# Substitutions in a minibinder against a cupin domain protein

The target is a cupin type-1 domain-containing protein from Actinomycetes.

Target sequence: MDVKFDPERHIRNIYREPAVALLSPHGEVLRGISGTSGASEEFPAAQEIGVDRIVMQPGSAFELHTHPGAHILYVLRARGLIHVDGTDYEMTEGDTVYVPAHYAHGVRTHPDAEGPVEFLAFGIPHMPLDSPHRMSLVAP

Starting minibinder sequence: MRKSRRERRRDRRRDRKWRLTEAFNEALIDQGDVVKENFGDGSPGARRAVLAAYRRARRAAEELGKRRLIAMVDRVRARYLRSLQ

Predicted complex (target, then binder):
């Protein structure tokens, strides 16, 4: 397969793309949560790595879940909480958060957040945002 | 400051994309609310209300021209229909 760099497909500015509502694994809308896929979305056969921008409105949450791939989160704006093993940990602008594959975690906005919490989520390997298999809920 | 014809065309495409995405997000949220409000109600009226909300969300996805979003809405509809069996 020839590797030809095409700026229209290989470069995507996540701030110039609107965020799209996301669904839970059960097909219910994740209220207050939306995402913008990074450039690798154009190349579905190459799933080794990908990045999505996630926007969480105040009061929104990802329930406790796991992914088949590891994630690295990079906080772009405001403050969130990552829930691990019964404890909430703050994540703020500039923080990177390593979440190993299959590790149970939840993410919510900090109660004092001034506005939407935004972060990048790198997946290794990556699952597209619209995949029904991208995360598995864990019983509380 | 003078914008080129190319810049004006790009601005119009961006603005439309944002409006259509907003409409899709709202339609999807509304569809979810309608399903929740009619949970467990197998009546023809409840079914019609849910399917009407689905059609609005699907139309919004079609206007965006994004096949993945259309498929996503169709999966939600299929899940609802299975829940009636």
């Amino acid at each position: 397969m020839d590797v030809k760099f095409d700026p229209e497909r290989h470069i995507r500015n996540i701030y110039r793309e609107p965020a799209v509502a996301l669904l839970s694994p059960h097909g219910e809308v994740l209220r207050g949560i939306s995402g913008t896929s990074g450039a690798s979305e154009e190349f579905p056969a190459a799933q080794e790595i990908g990045v999505d921008r996630i926007v969480m409105q105040p009061g929104s949450a990802f329930e406790l879940h796991t992914h088949p791939g590891a994630h690295i989160l990079y906080v772009l704006r405001a403050r969130g909480l990552i829930h691990v093993d019964g404890t909430d940990y703050e994540m703020t602008e500039g923080d990177t958060v390593y979440v190993p594959a299959h590790y149970a975690h939840g993410v919510r906005t900090h109660p004092d957040a001034e506005g939407p919490v935004e972060f990048l989520a790198f997946g290794i390997p990556h699952m597209p945002l619209d995949s029904p298999h991208r995360m598995s809920l864990v019983a509380p | 400051m003078r914008k080129s014809r190319r810049e004006r065309r790009r601005d119009r495409r961006r603005d439309r994309k944002w409006r259509l995405t907003e409409a899709f997000n709202e339609a999807l949220i509304d569809q979810g609310d309608v399903v929740k409000e009619n949970f467990g109600d197998g009546s023809p009226g409840a079914r019609r209300a849910v399917l009407a909300a689905y059609r609005r969300a699907r139309r919004a996805a079609e206007e965006l021209g994004k096949r993945r979003l259309i498929a996503m809405v169709d999966r939600v509809r299929a899940r609802y229909l299975r829940s009636l069996q």

All structures and binding effects here are model predictions, so experiments might show something different.

## Candidate 1: Phe24 to Thr and Arg75 to Lys

With these two substitutions in the binder, the modelled interaction gets much weaker. In the starting design, Phe24 on helix 1 rests against target Val20, while Arg75 on helix 3 hydrogen-bonds to the backbone of target Asp130 and touches Pro132. Threonine offers less nonpolar surface, and lysine keeps the charge without arginine's broad hydrogen-bonding group. Either could matter, but the candidate has no reliable pose to inspect. The starting design remains the parent sequence, on which the next candidate is built.

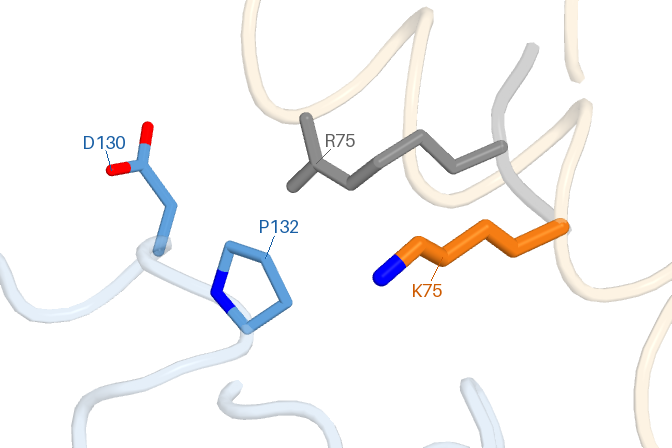
Binder Arg75 to Lys near target Asp130 and Pro132, with the old side chain gray, the new one orange and the target's residues blue. Each close-up shows one of several predicted models, with close polar atoms joined by dashes; the text counts only contacts that most of the models share.

## Candidate 2: Trp18 to Asn and Leu69 to Ile

This pair makes the modelled interaction much weaker and is dropped. Binder Trp18 lies against target Glu17 and Pro18 in the parent sequence, and binder Leu69 meets target Val20. Asparagine removes a broad ring surface, while isoleucine moves a branch closer to the backbone. Both might loosen the fit, although the new arrangement is uncertain.

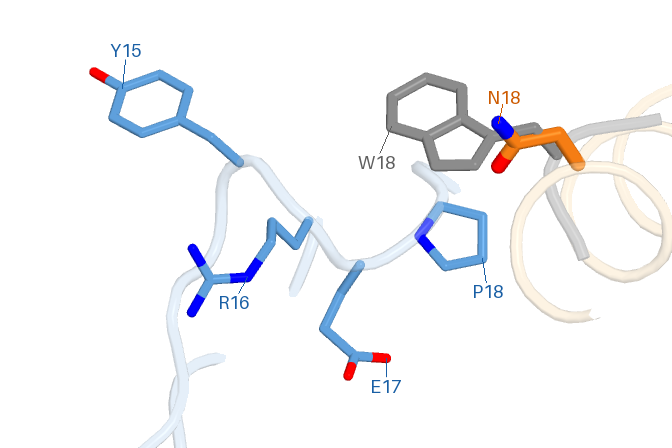
Binder Trp18 to Asn beside target Tyr15, Arg16, Glu17 and Pro18.

## Candidate 3: Met72 to Gln and Arg75 to Lys

The modelled interaction becomes far weaker, and the binder cannot be placed with confidence. Binder Met72 normally touches target Leu23, a nonpolar neighbour that may suit glutamine's amide poorly. Lysine at binder position 75 has now appeared in two unfavorable candidates, which casts suspicion on it without isolating its effect.

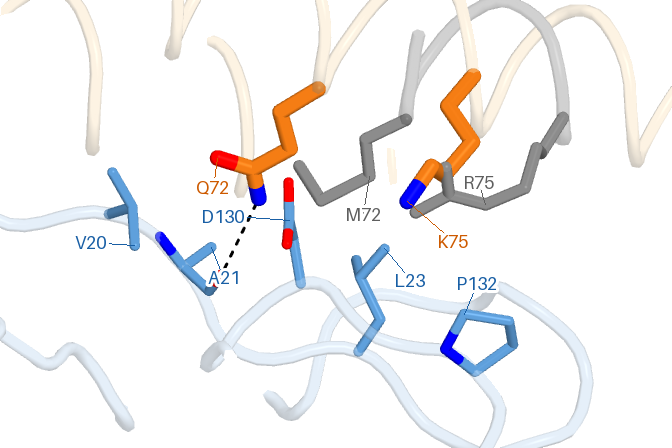
Binder Met72 to Gln and Arg75 to Lys near target Val20, Leu23, Asp130 and Pro132.

## Candidate 4: Lys17 to Gln and Asp33 to Glu

A much weaker modelled interaction follows, with no dependable pose. Both positions form salt bridges in the parent sequence: binder Lys17 with target Glu17, and binder Asp33 with target Arg31. Glutamine removes the charge from the first pair. Glutamate keeps the charge in the second, but its extra carbon may put that charge in a less useful place.

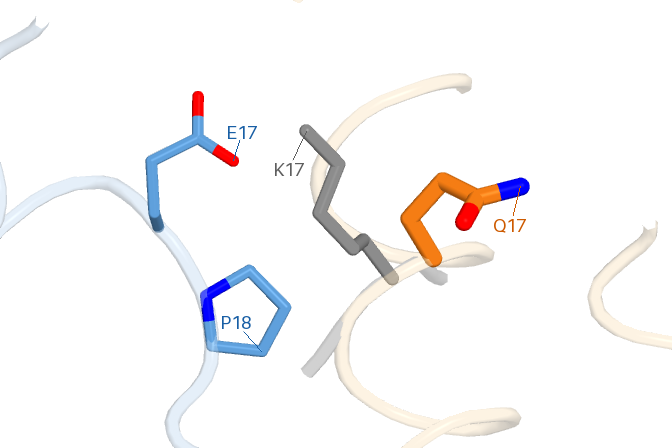
Binder Lys17 to Gln beside target Glu17 and Pro18.

## Candidate 5: Lys17 to Trp and Asp33 to Tyr

Aromatic rings at these two binder positions leave the modelled interaction much weaker. Neither ring can form the original salt bridge, and where they would settle is unclear. Together with candidate 4, this suggests that at least one charge pair is valuable and that added bulk does not replace it.

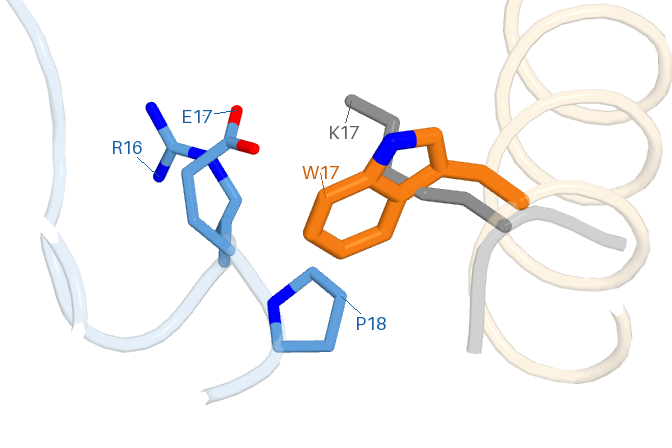
Binder Lys17 to Trp, overlaid on the parent pose, with target Arg16, Glu17 and Pro18.

## Candidate 6: Phe24 to Tyr, Arg68 to Asn, Met72 to Val and Arg79 to Ser

Together, these substitutions greatly weaken the modelled interaction. Binder Arg68 originally forms a salt bridge with target Asp130, and binder Arg79 leans on target His26. The candidate replaces both with short neutral residues, adds a hydroxyl to the ring beside target Val20 and shortens the side chain facing target Leu23. Without a trustworthy pose, the cost cannot be traced to any one change.

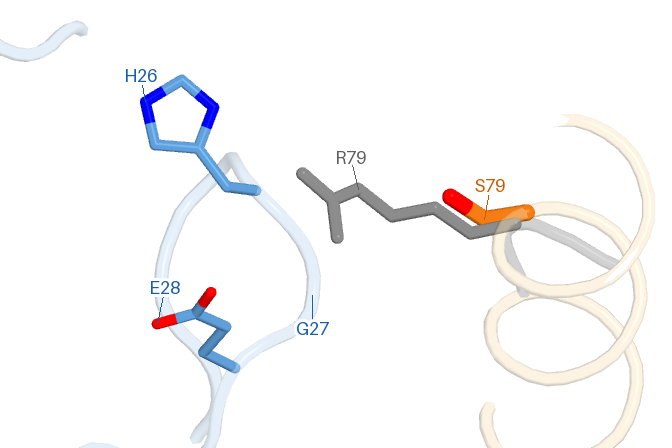
Binder Arg79 to Ser, overlaid on the parent pose, with target His26, Gly27 and Glu28.

## Candidate 7: Asn25 to Asp and Ile29 to Phe

Here the modelled interaction is far weaker, and the binder's placement is unresolved. In the parent sequence, Asn25 hydrogen-bonds to the backbone of target Ala19 and Ala21, whereas Ile29 only grazes target Val29 and Arg31. Aspartate has nearly asparagine's shape, but its charged side chain cannot donate a hydrogen bond. That is a plausible cause, though the new phenylalanine may also contribute.

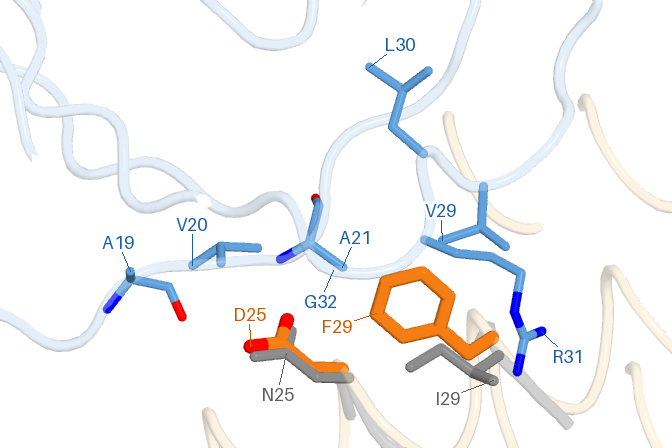
Binder Asn25 to Asp and Ile29 to Phe, overlaid on the parent pose, near target Ala19, Ala21, Val29 and Arg31.

## Candidate 8: Arg9 to Glu and Ile29 to Tyr

The modelled interaction gets much stronger with this pair. Where binder Ile29 made only glancing contact, Tyr29 lies against target Ala21, Val29 and Arg31 and hydrogen-bonds to the backbone of target Ile33. Tyrosine suits such a site because its ring covers nonpolar surface while its hydroxyl reaches a polar partner. Binder position 9 has no persistent target contact before or after, so Tyr29 is the likelier cause, although it is not tested alone.

Other contacts shift too. Binder Arg75 gains contact with target Leu23 and hydrogen bonds to the backbone of Ser24 and Pro25, while binder Leu28, Arg68 and Leu69 each lose some packing. Both substitutions are carried forward in the new parent sequence.

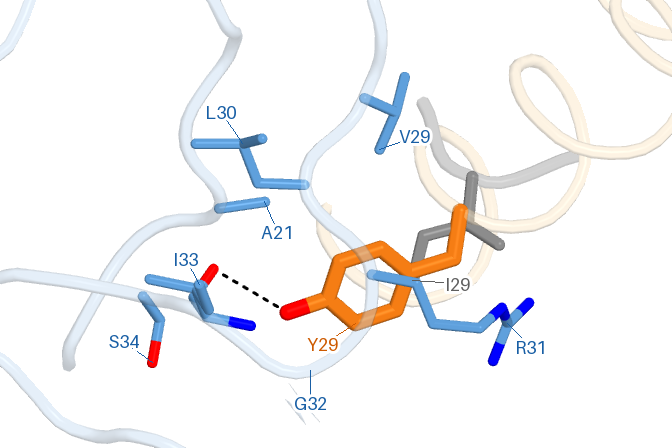
Binder Ile29 to Tyr among target Ala21, Val29, Arg31, Gly32 and Ile33.

## Candidate 9: Thr21 to Ser and Val76 to Ala

Trimming these two side chains makes the modelled interaction much weaker. Binder Thr21 touches target Pro18 and Val20, but serine, lacking the methyl group, retains only Pro18. Binder Val76 sits against target Leu23 and Val29, whereas alanine hardly reaches the target. Binder Tyr29 also loses its bond to target Ile33, suggesting that small packing groups help position the rest of the interface.

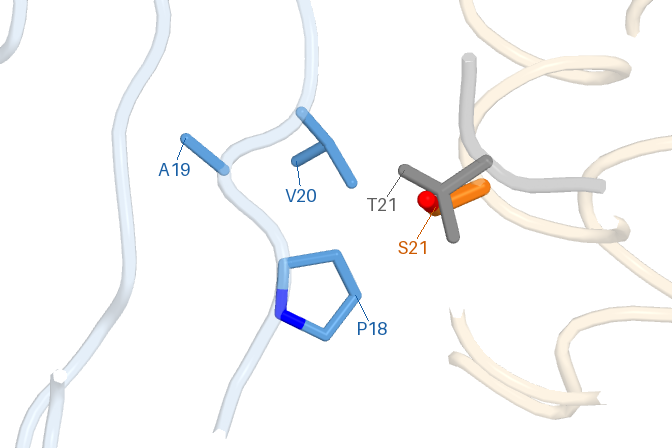
Binder Thr21 to Ser beside target Pro18, Ala19 and Val20.

## Candidate 10: Trp18 to His, Glu63 to Ala, Met72 to Leu and Val73 to Ala

This combination strengthens the modelled interaction. Binder His18 keeps tryptophan's contact with target Pro18, gives up the one with Glu17 and adds a hydrogen bond to the backbone of target Arg16. Unlike the asparagine in candidate 2, histidine combines polarity with a ring that can pack. Binder Leu72 preserves the nonpolar contact with target Leu23, and positions 63 and 73 make no lasting target contact.

Elsewhere, binder Leu69 regains target Val20, binder Arg75 loses its bond to target Pro25, and binder Arg14 meets target Arg16 despite their like charges. No single substitution can take the credit, and all four enter the parent sequence.

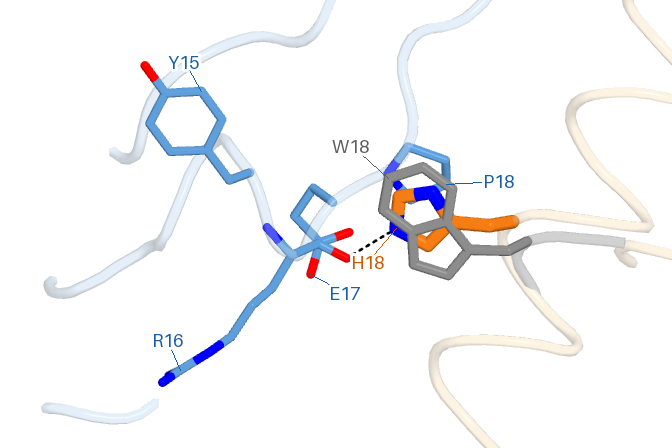
Binder Trp18 to His beside target Tyr15, Arg16, Glu17 and Pro18.

## Candidate 11: His18 to Arg and Asn25 to Gln

The modelled interaction weakens sharply. Binder Arg18 makes no stable target contact, giving up histidine's hold on target Arg16 and Pro18. Binder Gln25 still bonds to the backbone of target Ala19 but loses Ala21. Glutamine carries the same amide as asparagine on a longer chain, so reaching both backbone sites appears to depend on length as well as chemistry.

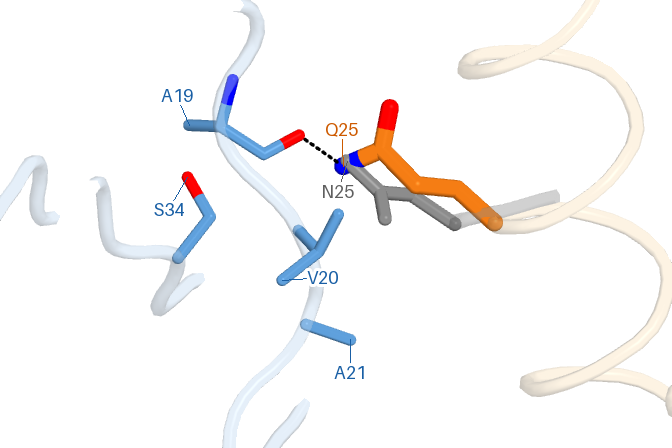
Binder Asn25 to Gln near target Ala19, Val20, Ala21 and Ser34.

## Candidate 12: Asn25 to Leu, Leu72 to Tyr, Arg75 to Val and Arg79 to Lys

These changes yield a far weaker modelled interaction and no reliable pose. Binder Leu25 and Val75 have no side-chain groups for hydrogen bonding, whereas the residues they replace bond to the target backbone at Ala19, Ala21, Ser24 and Asp130. Tyrosine might also crowd target Leu23, and lysine may not reproduce the bond from binder Arg79 to the backbone of target His26.

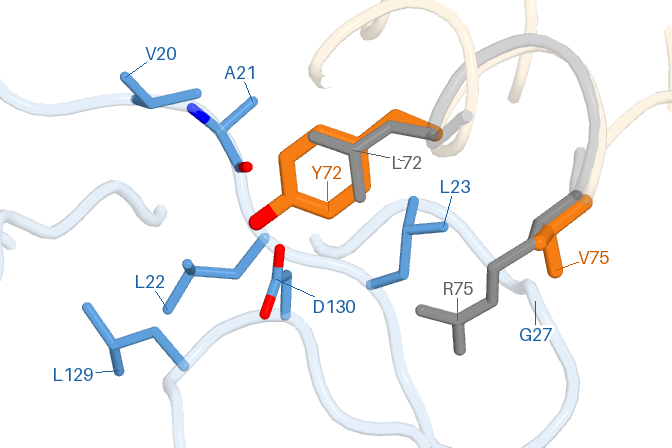
Binder Leu72 to Tyr and Arg75 to Val, overlaid on the parent pose, near target Val20, Leu23, Gly27 and Asp130.

## Candidate 13: Lys17 to Arg, Asn25 to Leu, Leu72 to Lys and Arg75 to Lys

The modelled interaction is again much weaker, with the new contacts too uncertain to read. Binder positions 17 and 75 keep their charge but change shape. The chemically larger changes remove the amide of binder Asn25 and put a charge at position 72, which faces the nonpolar target Leu23. Either could explain the result.

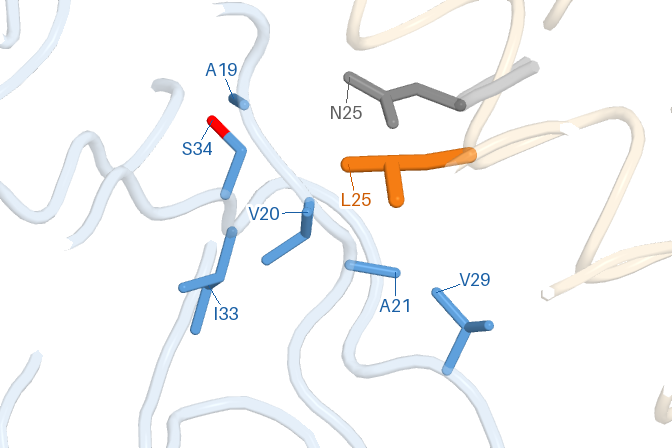
Binder Asn25 to Leu near target Ala19, Val20, Ala21 and Ile33.

## Candidate 14: Gly32 to Ser and Arg68 to Ala

This pair leaves the modelled interaction essentially unchanged. Binder Ser32 touches target Val29 and bonds to its backbone, where glycine scarcely made contact. Binder Ala68 still touches target Asp130 but loses arginine's salt bridges to Glu41 and Asp130, and binder Tyr29 switches its backbone bond from target Ile33 to Gly32. Gains may offset losses, or these contacts may matter little. Neither substitution is kept.

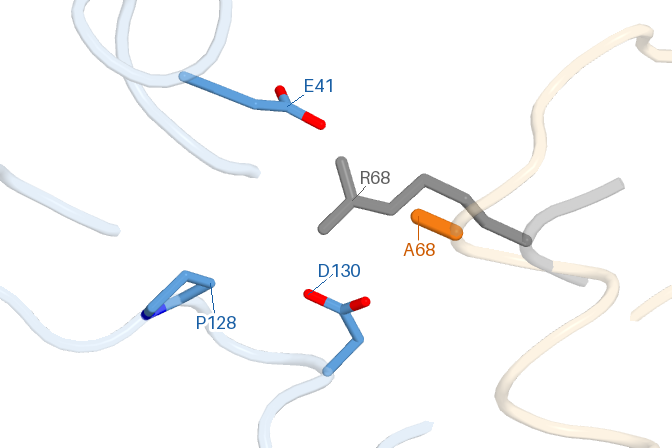
Binder Arg68 to Ala near target Glu41, Pro128 and Asp130.

## Candidate 15: Thr21 to Val and Arg79 to Leu

The strength of the modelled interaction stays about the same. Binder Val21 has threonine's branched shape and retains both target Pro18 and Val20. Set beside the serine in candidate 9, this suggests that shape matters more here than the hydroxyl. Binder Leu79 keeps contact with target Gly27 and Glu28 but loses the bond to His26, which appears dispensable in this combination. The parent sequence is retained.

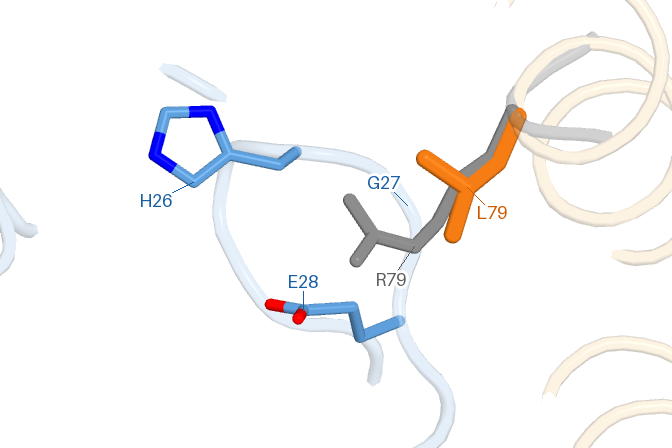
Binder Arg79 to Leu beside target His26, Gly27 and Glu28.

## Candidate 16: Gly32 to Ser, Arg68 to Lys, Arg75 to Asn and Arg79 to Lys

With this set, the modelled interaction gets weaker. Binder Ser32 touches target Val29, binder Lys68 keeps the salt bridge to target Glu41 but not Asp130, and binder Lys79 trades its backbone bond for a salt bridge to target Glu28. Binder Asn75 only brushes the target, losing arginine's packing against Leu23 and its backbone bonds to Ser24 and Asp130. Since other changes at positions 32, 68 and 79 are tolerated in candidates 14 and 15, position 75 is the leading suspect.

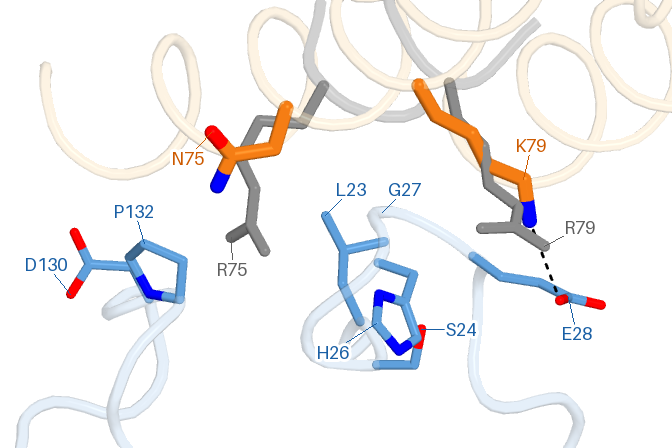
Binder Arg75 to Asn and Arg79 to Lys near target Leu23, Ser24, His26, Glu28 and Asp130.

## Candidate 17: Phe24 to Gln and Tyr29 to Ile

A far weaker modelled interaction results, and no placement is convincing. Restoring isoleucine at binder position 29 removes the ring that covers target Ala21, Val29, Arg31 and Gly32, along with the hydroxyl available to Ile33. Glutamine at binder position 24 also offers target Val20 a polar partner in place of a nonpolar ring. Both losses may contribute.

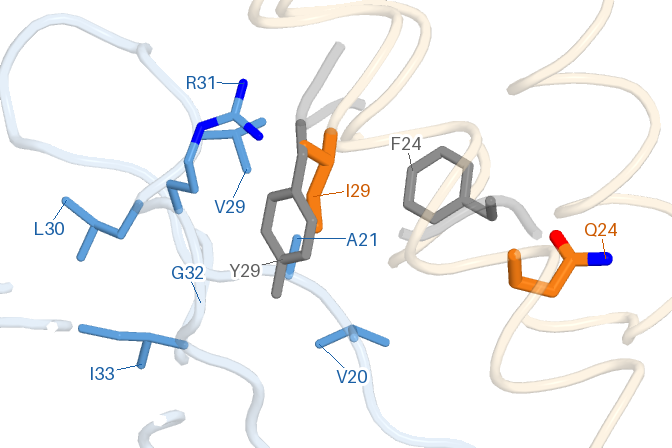
Binder Tyr29 to Ile and Phe24 to Gln near target Val20, Ala21, Val29, Arg31 and Ile33.

## Candidate 18: His18 to Tyr, Thr21 to Ile, Asn25 to Ala and Tyr29 to Phe

These substitutions make the modelled interaction much weaker and leave the pose uncertain. Binder Ala25 and Phe29 lack the polar groups suited to the target backbone at Ala19, Ala21 and Ile33, while binder Tyr18 and Ile21 add bulk at positions facing target Pro18. Lost hydrogen bonds are a reasonable explanation, but crowding cannot be excluded.

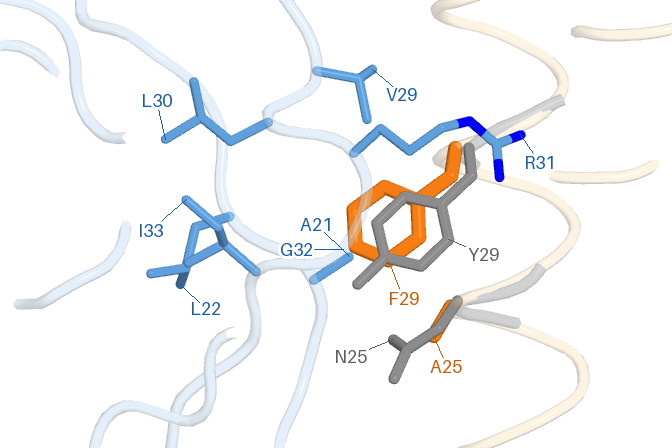
Binder Tyr29 to Phe and Asn25 to Ala, overlaid on the parent pose, near target Ala21, Val29, Arg31 and Ile33.

## The resulting design and what the predictions favor

Candidate 10 is the best design overall, with a much stronger modelled interaction than the start. It carries Arg9 to Glu, Trp18 to His, Ile29 to Tyr, Glu63 to Ala, Met72 to Leu and Val73 to Ala.

Final sequence: MRKSRRERERDRRRDRKHRLTEAFNEALYDQGDVVKENFGDGSPGARRAVLAAYRRARRAAEALGKRRLIALADRVRARYLRSLQ

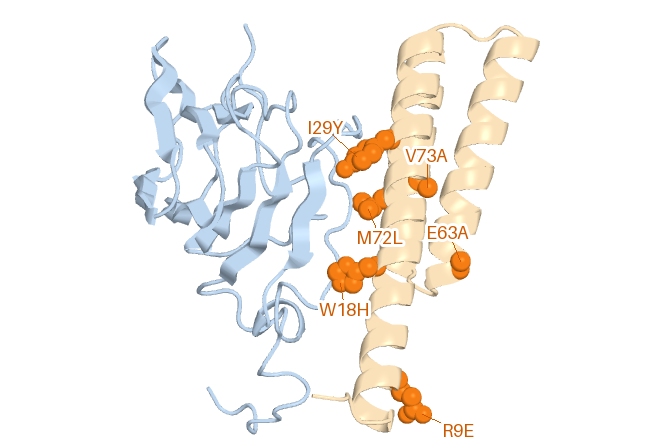
The whole final complex, with the target pale blue, the binder pale orange and side chains that differ from the start as orange spheres.

The predictions favor a binder that hydrogen-bonds to the backbone of the target's long loop and adjoining strand, from Arg16 to Ile33, while covering its nonpolar side chains. Every candidate changes several residues, so preferences at single positions are inferences.

On binder helix 1, they favor a short amide at Asn25 for target Ala19 and Ala21, a ring with a hydroxyl at Tyr29 for the surface around target Val29 and Ile33, and a compact polar ring at His18. Target Val20 is best served by a branched threonine or valine at binder position 21 and by the ring of Phe24. Binder Lys17 and Asp33 flank this patch with charges opposite to target Glu17 and Arg31.

On binder helix 3, they favor nonpolar Leu69, Leu72 and Val76 against target Val20, Leu23 and Val29, and the long reach of Arg75 to the backbone of target Ser24 and Asp130. Binder positions 32, 68 and 79 appear more forgiving. The predictions argue against shrinking the packing residues, placing polar groups against target Val20 or Leu23, and removing the helix 1 salt bridges. They also disfavor replacing binder Asn25 or Arg75, even with close chemical relatives.